Target, a bacterial LicD family protein: MNFNEYGFLPPHDYEITLNELRESLLVRGPGDGEPWDVTWRLFLIDQLEVLVQQLWDVGIHQIYIDGSFVEAKAHPNDIDGYFECDVMELATGELERKLNALDPYKVWTWDSNSRKPYRGYTKKQLPMWHRYRVELYPHFGQPSGIKDEYGHDQQFPAAFRKSRDTFLPKGIIKLSR

Starting binder, a 72-residue minibinder: MTYEELKDQLFEVLETVFQKYGPDDDDDDEDDRAFFFGLIYQVLKIFKKKMKKVKDGDGDDDFVDDLLEEFQ

Predicted starting complex, target first:
């Protein structure tokens, strides 16, 4: 696992455990003498683990993380990711009910009206971001709202494996138990 | 399950989706809009398949198609 010249992982799904993630390049840094916030990255992984354990406990095992945490950025603001889920479980509210039974802060929602501002950010953030600095988004076969270089909507699997502005292919982390 | 029971169930699920994820006036996040409309679309697709099996014939497949047009 090494960053390429663009600061991305080469295009691949890197399947690793949370412990392997803590021991990985993403935590230790590229070793080039530039600043790298190891303590902050470990803190984000600890927060991620809480949410990931809850997803595992309700039978969700296809969990991916991406964004600046998976890139050559010394201090990423958060961890972004997605998980595969059953659309009817989500649509009926059952998935949120099961997850919130496990989370003492009841952060499992993707309701846009639940988003609150945060100082210095132009975009409002979900409750799980405010509590954990992690945003895990459900994927059930829907378009992501992110356009490709030809103006076509992409699903999250495709959109999260490309850079947003340059459409360069990039690697992503798949979490394993 | 009858066609009318499936239709009632569909509207109950759609009401839940609107209540939980319906956009407000200041929602400009493309991810949130794609999520909401994507959820509506997938629910309608599932119920179209279920209703087709129960009604097995002509005439009523248009109900879900008409709803899909309302969300485009």
């Amino acid at each position: 696992m090494n960053f390429n010249e663009y600061g991305f992982l080469p295009p691949h799904d890197y399947e690793i455990t949370l412990n392997e993630l803590r021991e990985s390049l993403l935590v230790r840094g590229p070793g080039d003498g530039e600043p790298w916030d190891v303590t902050w990255r470990l803190f984000l992984i600890d927060q991620l683990e809480v949410l990931v354990q809850q997803l595992w406990d309700v039978g969700i095992h296809q969990i991916y993380i991406d964004g600046s945490f998976v890139e050559a950025k010394a201090h990423p603001n958060d961890i972004d990711g997605y998980f595969e889920c059953d659309v009817m479980e989500l649509a009926t509210g059952e998935l949120e009910r099961k997850l919130n039974a496990l989370d003492p802060y009841k952060v499992w929602t993707w309701d846009s009206n639940s988003r609150k501002p945060y100082r210095g950010y132009t975009k409002k953030q979900l409750p799980m971001w405010h509590r954990y600095r992690v945003e895990l988004y459900p994927h059930f076969g829907q378009p992501s709202g992110i356009k490709d270089e030809y103006g076509h909507d992409q699903q999250f699997p495709a959109a999260f494996r490309k850079s947003r502005d340059t459409f360069l292919p990039k690697g992503i982390i798949k979490l394993s138990r | 399950m009858t066609y009318e029971e499936l239709k009632d169930q569909l509207f109950e699920v759609l009401e839940t989706v609107f209540q939980k994820y319906g956009p407000d006036d200041d929602d400009d996040d493309e991810d949130d809009r794609a999520f909401f409309f994507g959820l509506i679309y997938q629910v309608l697709k599932i119920f179209k398949k279920k209703m087709k099996k129960v009604k097995d014939g002509d005439g009523d497949d248009d109900f879900v198609d008409d709803l899909l047009e309302e969300f485009q």

The site combines a helical patch on the target (V87, M88, L90, A91, T92, E96) with neighbouring strand and loop residues, including W110, D111, S112, R115, P138 and F140. The binder presents its first two helices and the acidic loop between them. All structures and effects described here are computed, and none has been measured.

## V13L+D24T+L39F

This variant is predicted to bind more weakly than the starting design. Binder V13 and L39 originally flank target A91, while D24 touches target N113. The binder shifts and none of the replacements holds a contact, perhaps because the larger hydrophobic side chains no longer fit.

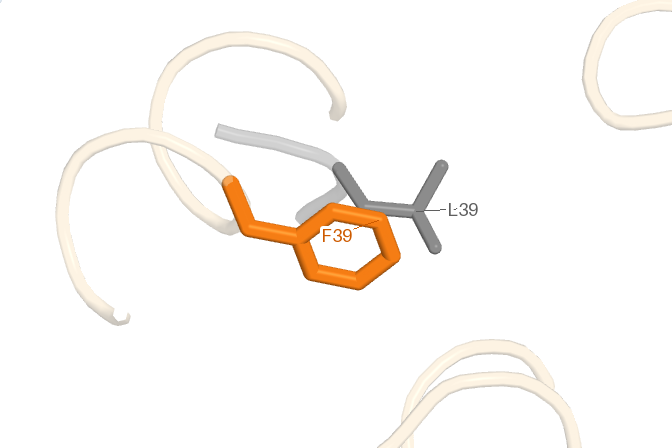
L39F with no target residue close enough to draw; close-ups show old side chains in gray, new ones in orange and target residues in blue. Only one of the repeated predictions is pictured each time, with dashes for its possible hydrogen bonds; the text follows the consensus of the predictions, so the two can differ.

## A34Y+Q42Y+V43Y

Predicted binding is much weaker. In helix 2, A34 grazes the target's 142–145 loop, Q42 rests on target V87 and F140, and V43 skims target M88 and A91. Three tyrosines plausibly overcrowd this face, though the variant has no reliable binding geometry to inspect.

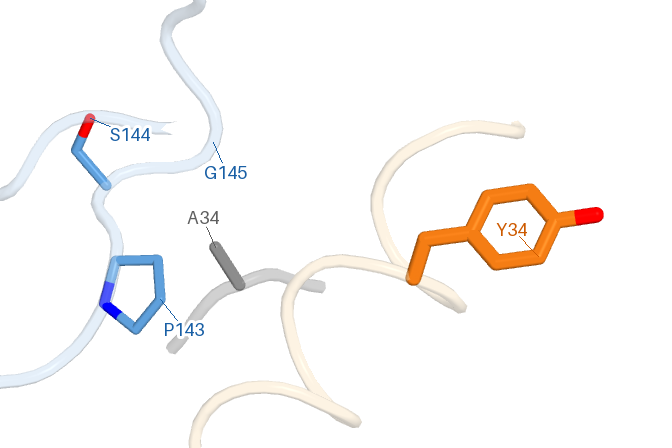
A34Y, overlaid on the earlier pose, beside target P143, S144 and G145.

## D25E+Q42A+V64I

Predicted binding is essentially unchanged. Alanine at 42 gives up target V87 but still reaches F140, so the glutamine appears dispensable. Positions 25 and 64 make no lasting contact before or after.

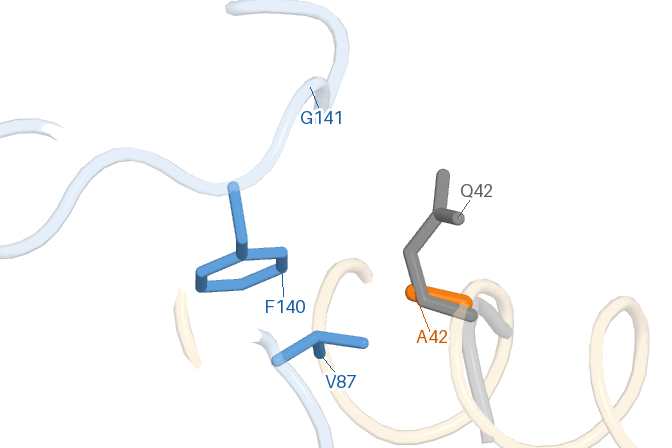
Q42A with target V87, F140 and G141.

## Y21R+A34M+L39F

These mutations are predicted to impair binding. Binder Y21 lies against target W110 and D111 and hydrogen-bonds to E96; arginine preserves none of this, despite the nearby acids. The binder moves, M34 meets target R115, and F39 again finds no partner.

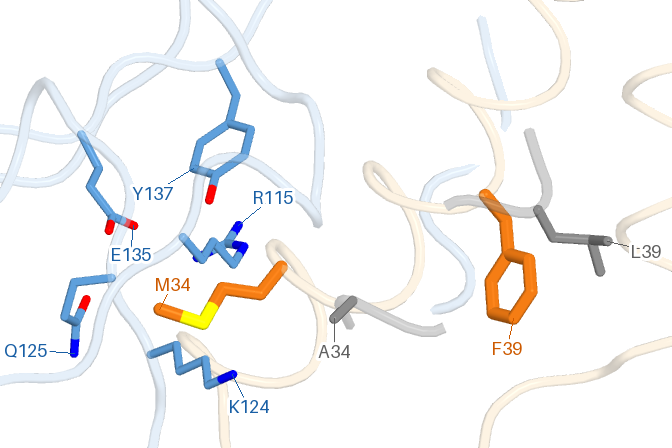
A34M+L39F with target R115, E135 and Y137.

## V17Q+D29E+A34I

The variant is predicted to bind far more weakly, and its placement is uncertain. Glutamine makes a nonpolar contact with target A91 polar, glutamate lengthens an acid paired with target R115 and K123, and isoleucine adds bulk beside the target loop. Any could contribute.

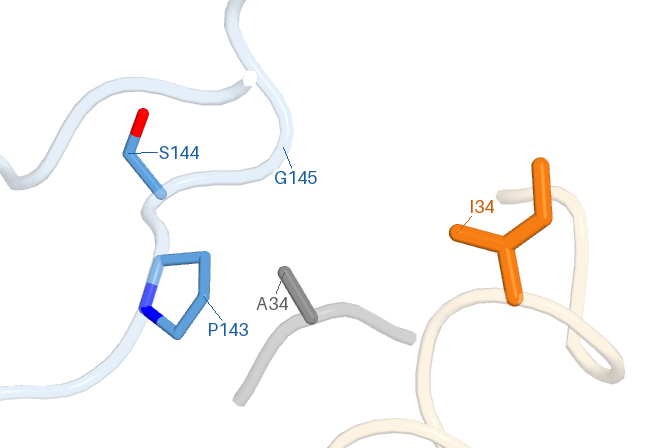
A34I, overlaid on the earlier pose, beside target P143, S144 and G145.

## A34G+Q42V+F47Y

Weaker binding is predicted. V42 retains target V87 and F140, and Y47 retains M88, but position 34 loses its light contact and binder D32 its hydrogen bond to target Y137. Glycine may also loosen helix 2.

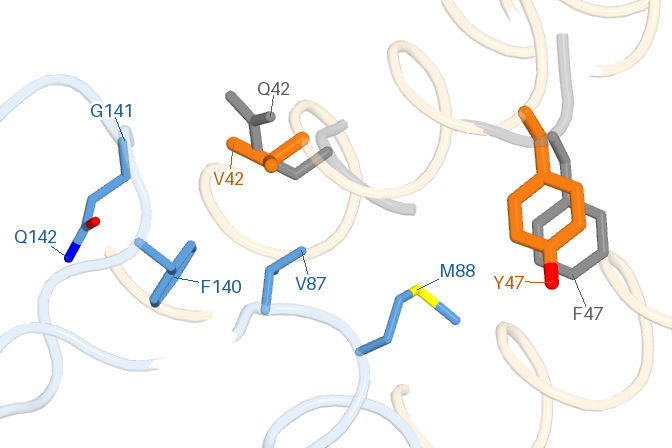
Q42V+F47Y with target V87, M88 and F140.

## D31Y+L39S+Q42D

Predicted binding holds level, although the binder repositions. Y31 trades a salt bridge to target K123 for packing on S144, G145, I146 and F160, plus backbone hydrogen bonds. S39 and D42 leave target F140, with D42 hydrogen-bonding to S112 near the like-charged D111. Gains and losses may cancel.

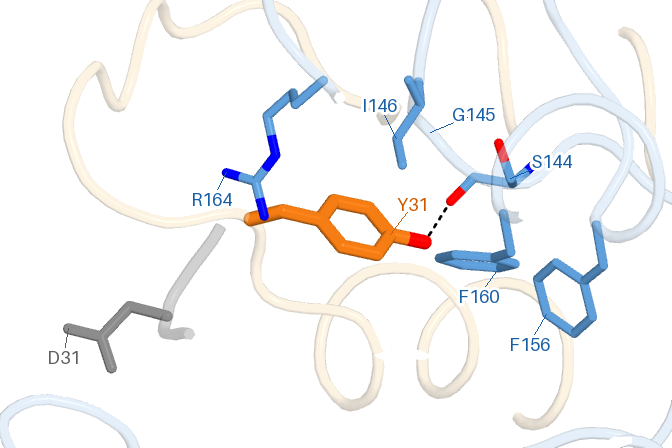
D31Y with target S144, G145, I146 and F160.

## V13T+D32L+Q42A

This combination is predicted to bind more tightly and becomes the working design. The mutated residues themselves lose contacts: T13 keeps only target A91, A42 only F140, and L32 packs on R115 without the former salt bridge. Binder K20, however, gains a salt bridge to target D111 and a backbone hydrogen bond with S112. That may outweigh the losses, but no single mutation can be credited.

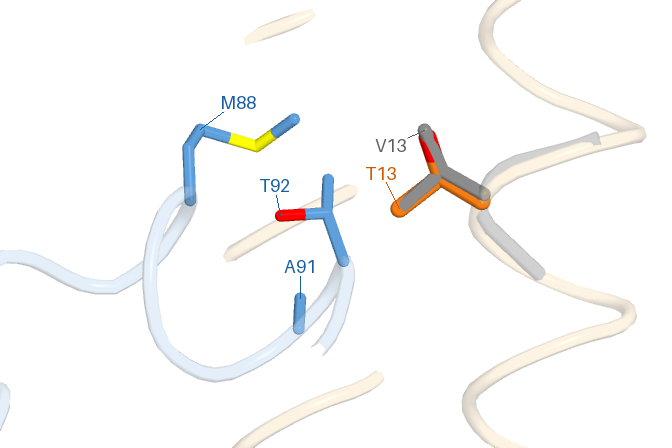
V13T with target M88, A91 and T92.

## T16D+V17S+L32H

These changes are predicted to impair binding severely. In a shifted pose, positions 16 and 17 lose their contacts around target A91 and T92, and residue 32 moves from target R115 to I146. Aspartate and serine probably suit the methyl-bearing patch poorly.

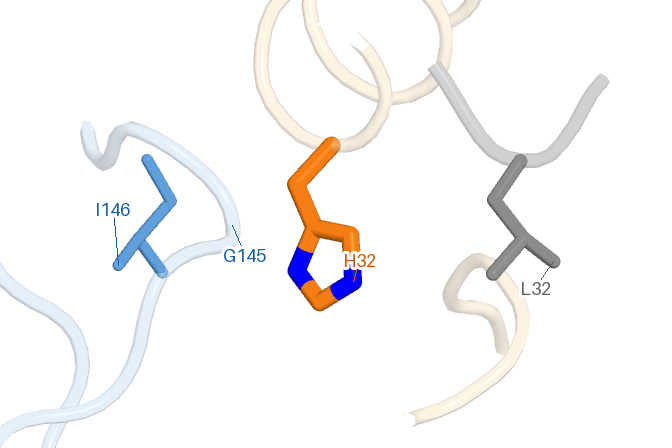
L32H with target G145 and I146.

## A34E+I46V+K50L

No clear change in binding is predicted. The binder settles differently, with E34 forming a salt bridge to target R115, though close to the acidic E135. V46 loses target M88, and position 50 stays out of contact. Position 34 can thus accept a longer side chain, at least in another pose.

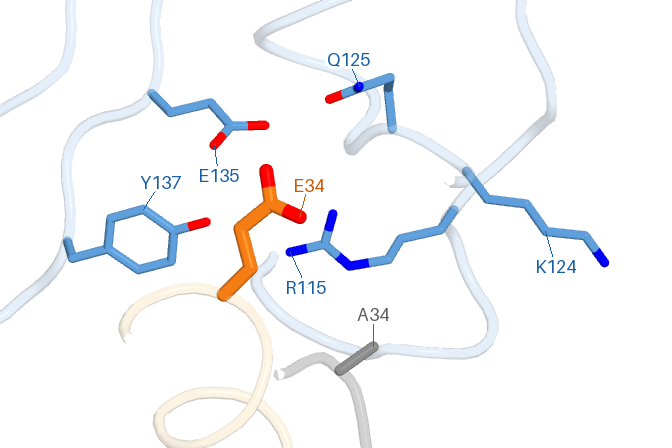
A34E with target R115, E135 and Y137.

## V17I+F35Y+L39V

A large loss of binding is predicted from these conservative substitutions. Binder F35 sits among target L90, P138 and F140; tyrosine instead packs on Y137 and hydrogen-bonds to the P138 backbone. V39 keeps target F140 but loses L90 and A91, while I17 still touches A91. The hydrogen bond seems a poor exchange for nonpolar packing.

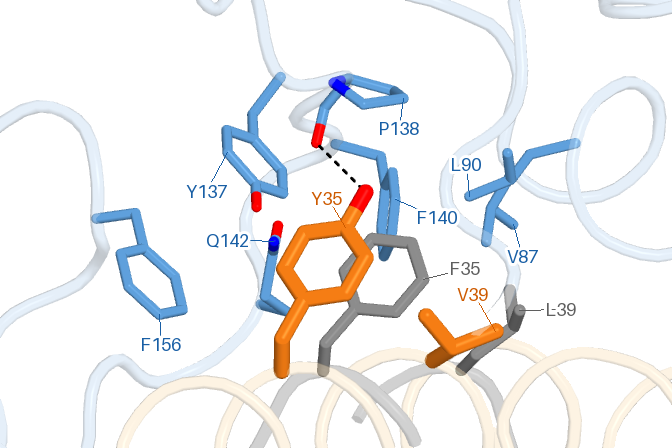
F35Y+L39V with target L90, Y137, P138 and F140.

## D24P+A42E+I46V

The variant is predicted to bind about as well as the working design. The pose changes, E42 leaves target F140 for the vicinity of the like-charged D111, and V46 loses target M88. Position 24 remains unengaged. The contacts do not explain why this costs so little.

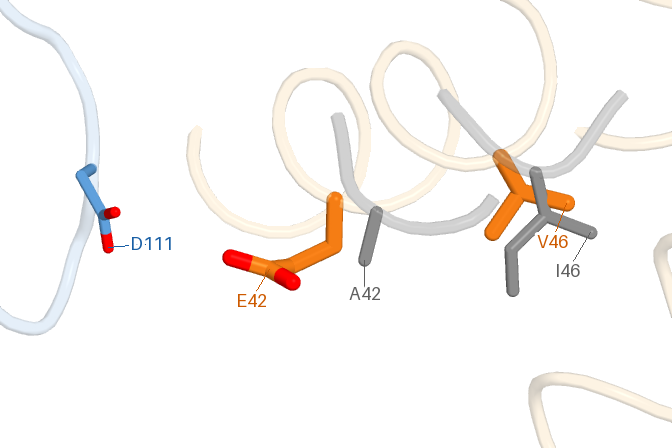
A42E+I46V with target D111.

## Y21F+G22K+K45Q

These mutations are predicted to improve binding and are carried forward. F21 stays on target W110 and D111 without the hydrogen bond to E96. K22 keeps the backbone hydrogen bond that glycine made to target S112, and position 45 makes no lasting contact. The gain has no evident source in these contacts, though replacing glycine might stiffen the loop.

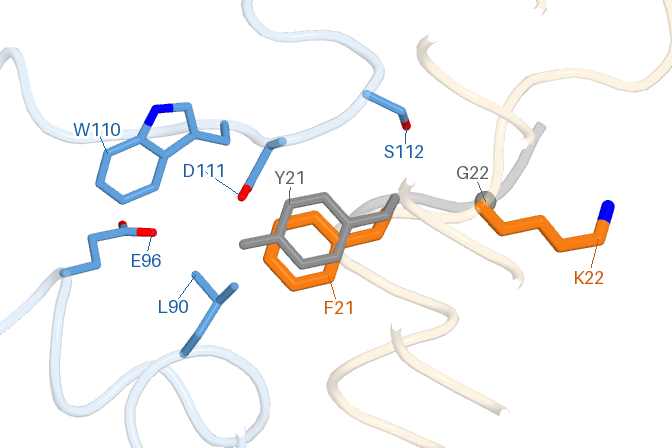
Y21F+G22K with target E96, W110, D111 and S112.

## Q19K+F21Y+G38S

Predicted binding barely moves. Y21 restores the hydrogen bond to target E96, and S38 packs on target F140 and Q142, which glycine only grazed. Binder F35 loses target W110, and position 19 remains outside the interface.

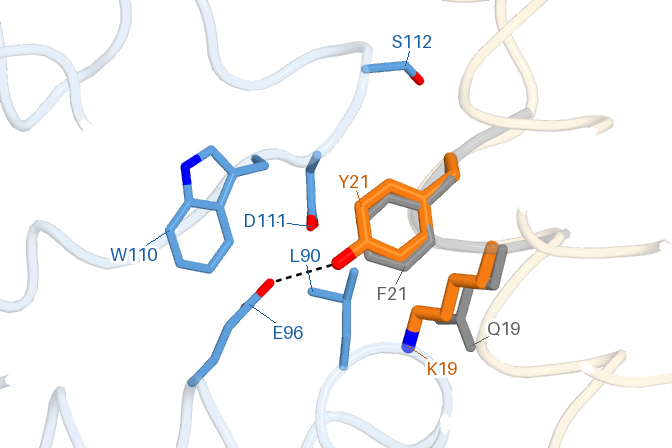
F21Y+Q19K with target E96, W110 and D111.

## T16K+D31A+L32D

The predicted effect is neutral. K16 rests on target T92 as threonine did, and A31 remains marginal. D32 recovers its salt bridge to target R115, while binder K20 loses its bridge to target D111. These two ion pairs may be alternatives of similar value.

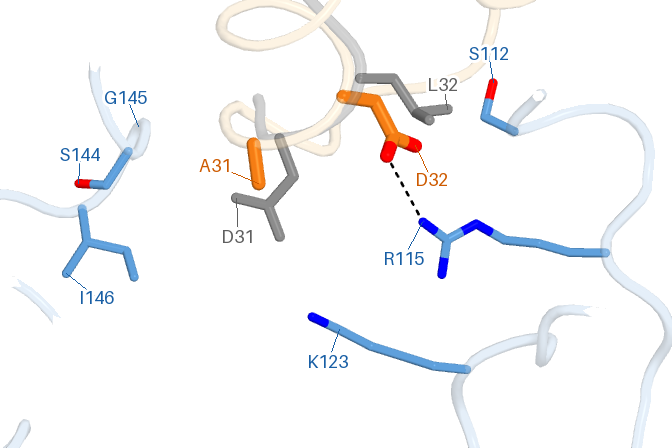
D31A+L32D with target S112, R115 and K123.

## T13V+F21Y+D61T

Binding is predicted to stay much the same. V13 adds target A91 to its M88 contact, binder T16 loses target T92, and position 61 remains unengaged. Y21 again reaches target E96 without a net gain, suggesting that the ring matters more than its hydroxyl.

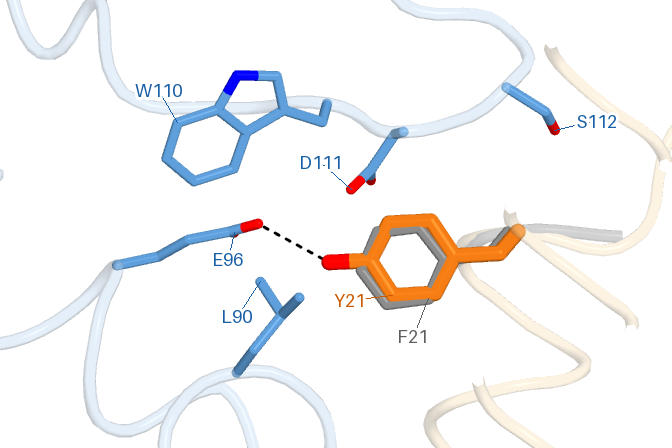
F21Y with target E96, W110 and D111.

## F21L+P23D+I46K

This variant is predicted to bind much more weakly. L21 loses target W110 and D111, and binder K20 and K22 lose backbone hydrogen bonds to target S112. D23 only brushes target N113, while K46 keeps M88 but loses V87. The missing ring may release this segment, although the two added charges could share responsibility.

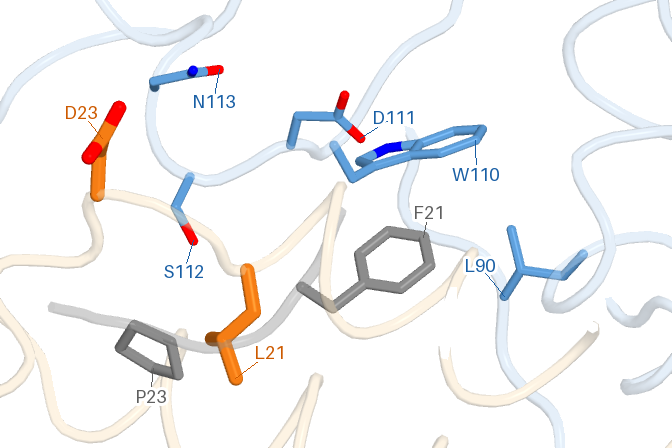
F21L+P23D with target W110, D111, S112 and N113.

## What the target asks of a binder

The best design carries V13T+Y21F+G22K+D32L+Q42A+K45Q. It has a confidently modelled interface and is predicted to bind far more tightly than the starting design.

Final sequence: MTYEELKDQLFETLETVFQKFKPDDDDDDEDLRAFFFGLIYAVLQIFKKKMKKVKDGDGDDDFVDDLLEEFQ

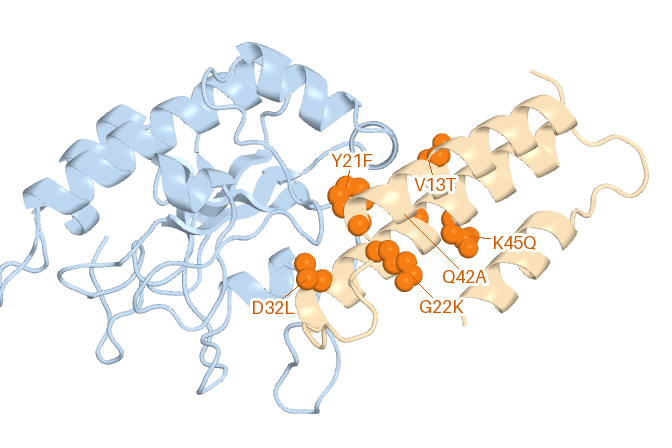
The final complex, with the target pale blue, the binder pale orange and side chains that differ from the start as orange spheres.

Because mutations come in groups, preferences at single positions are inferences. The predictions favor a nonpolar core: binder F35 against target L90, W110, P138 and F140, L39 against A91 and F140, and V17 against A91. Around it, binder T13, I46 and F47 cover target M88, T16 meets T92, and a small residue at 42 suffices for F140.

At the end of helix 1, they favor phenylalanine or tyrosine at 21 against target W110. Beside it, binder K20 pairs with target E96 and D111, and the backbone of residues 20 and 22 hydrogen-bonds to target S112. Position 32 accepts leucine or aspartate, and position 13 threonine or valine.

The predictions argue against removing the ring at 21, disturbing V17 or F35, enlarging L39, and placing bulky hydrophobic side chains at 34. Added polar bonds are not reliably an advantage, particularly when they cost nonpolar packing.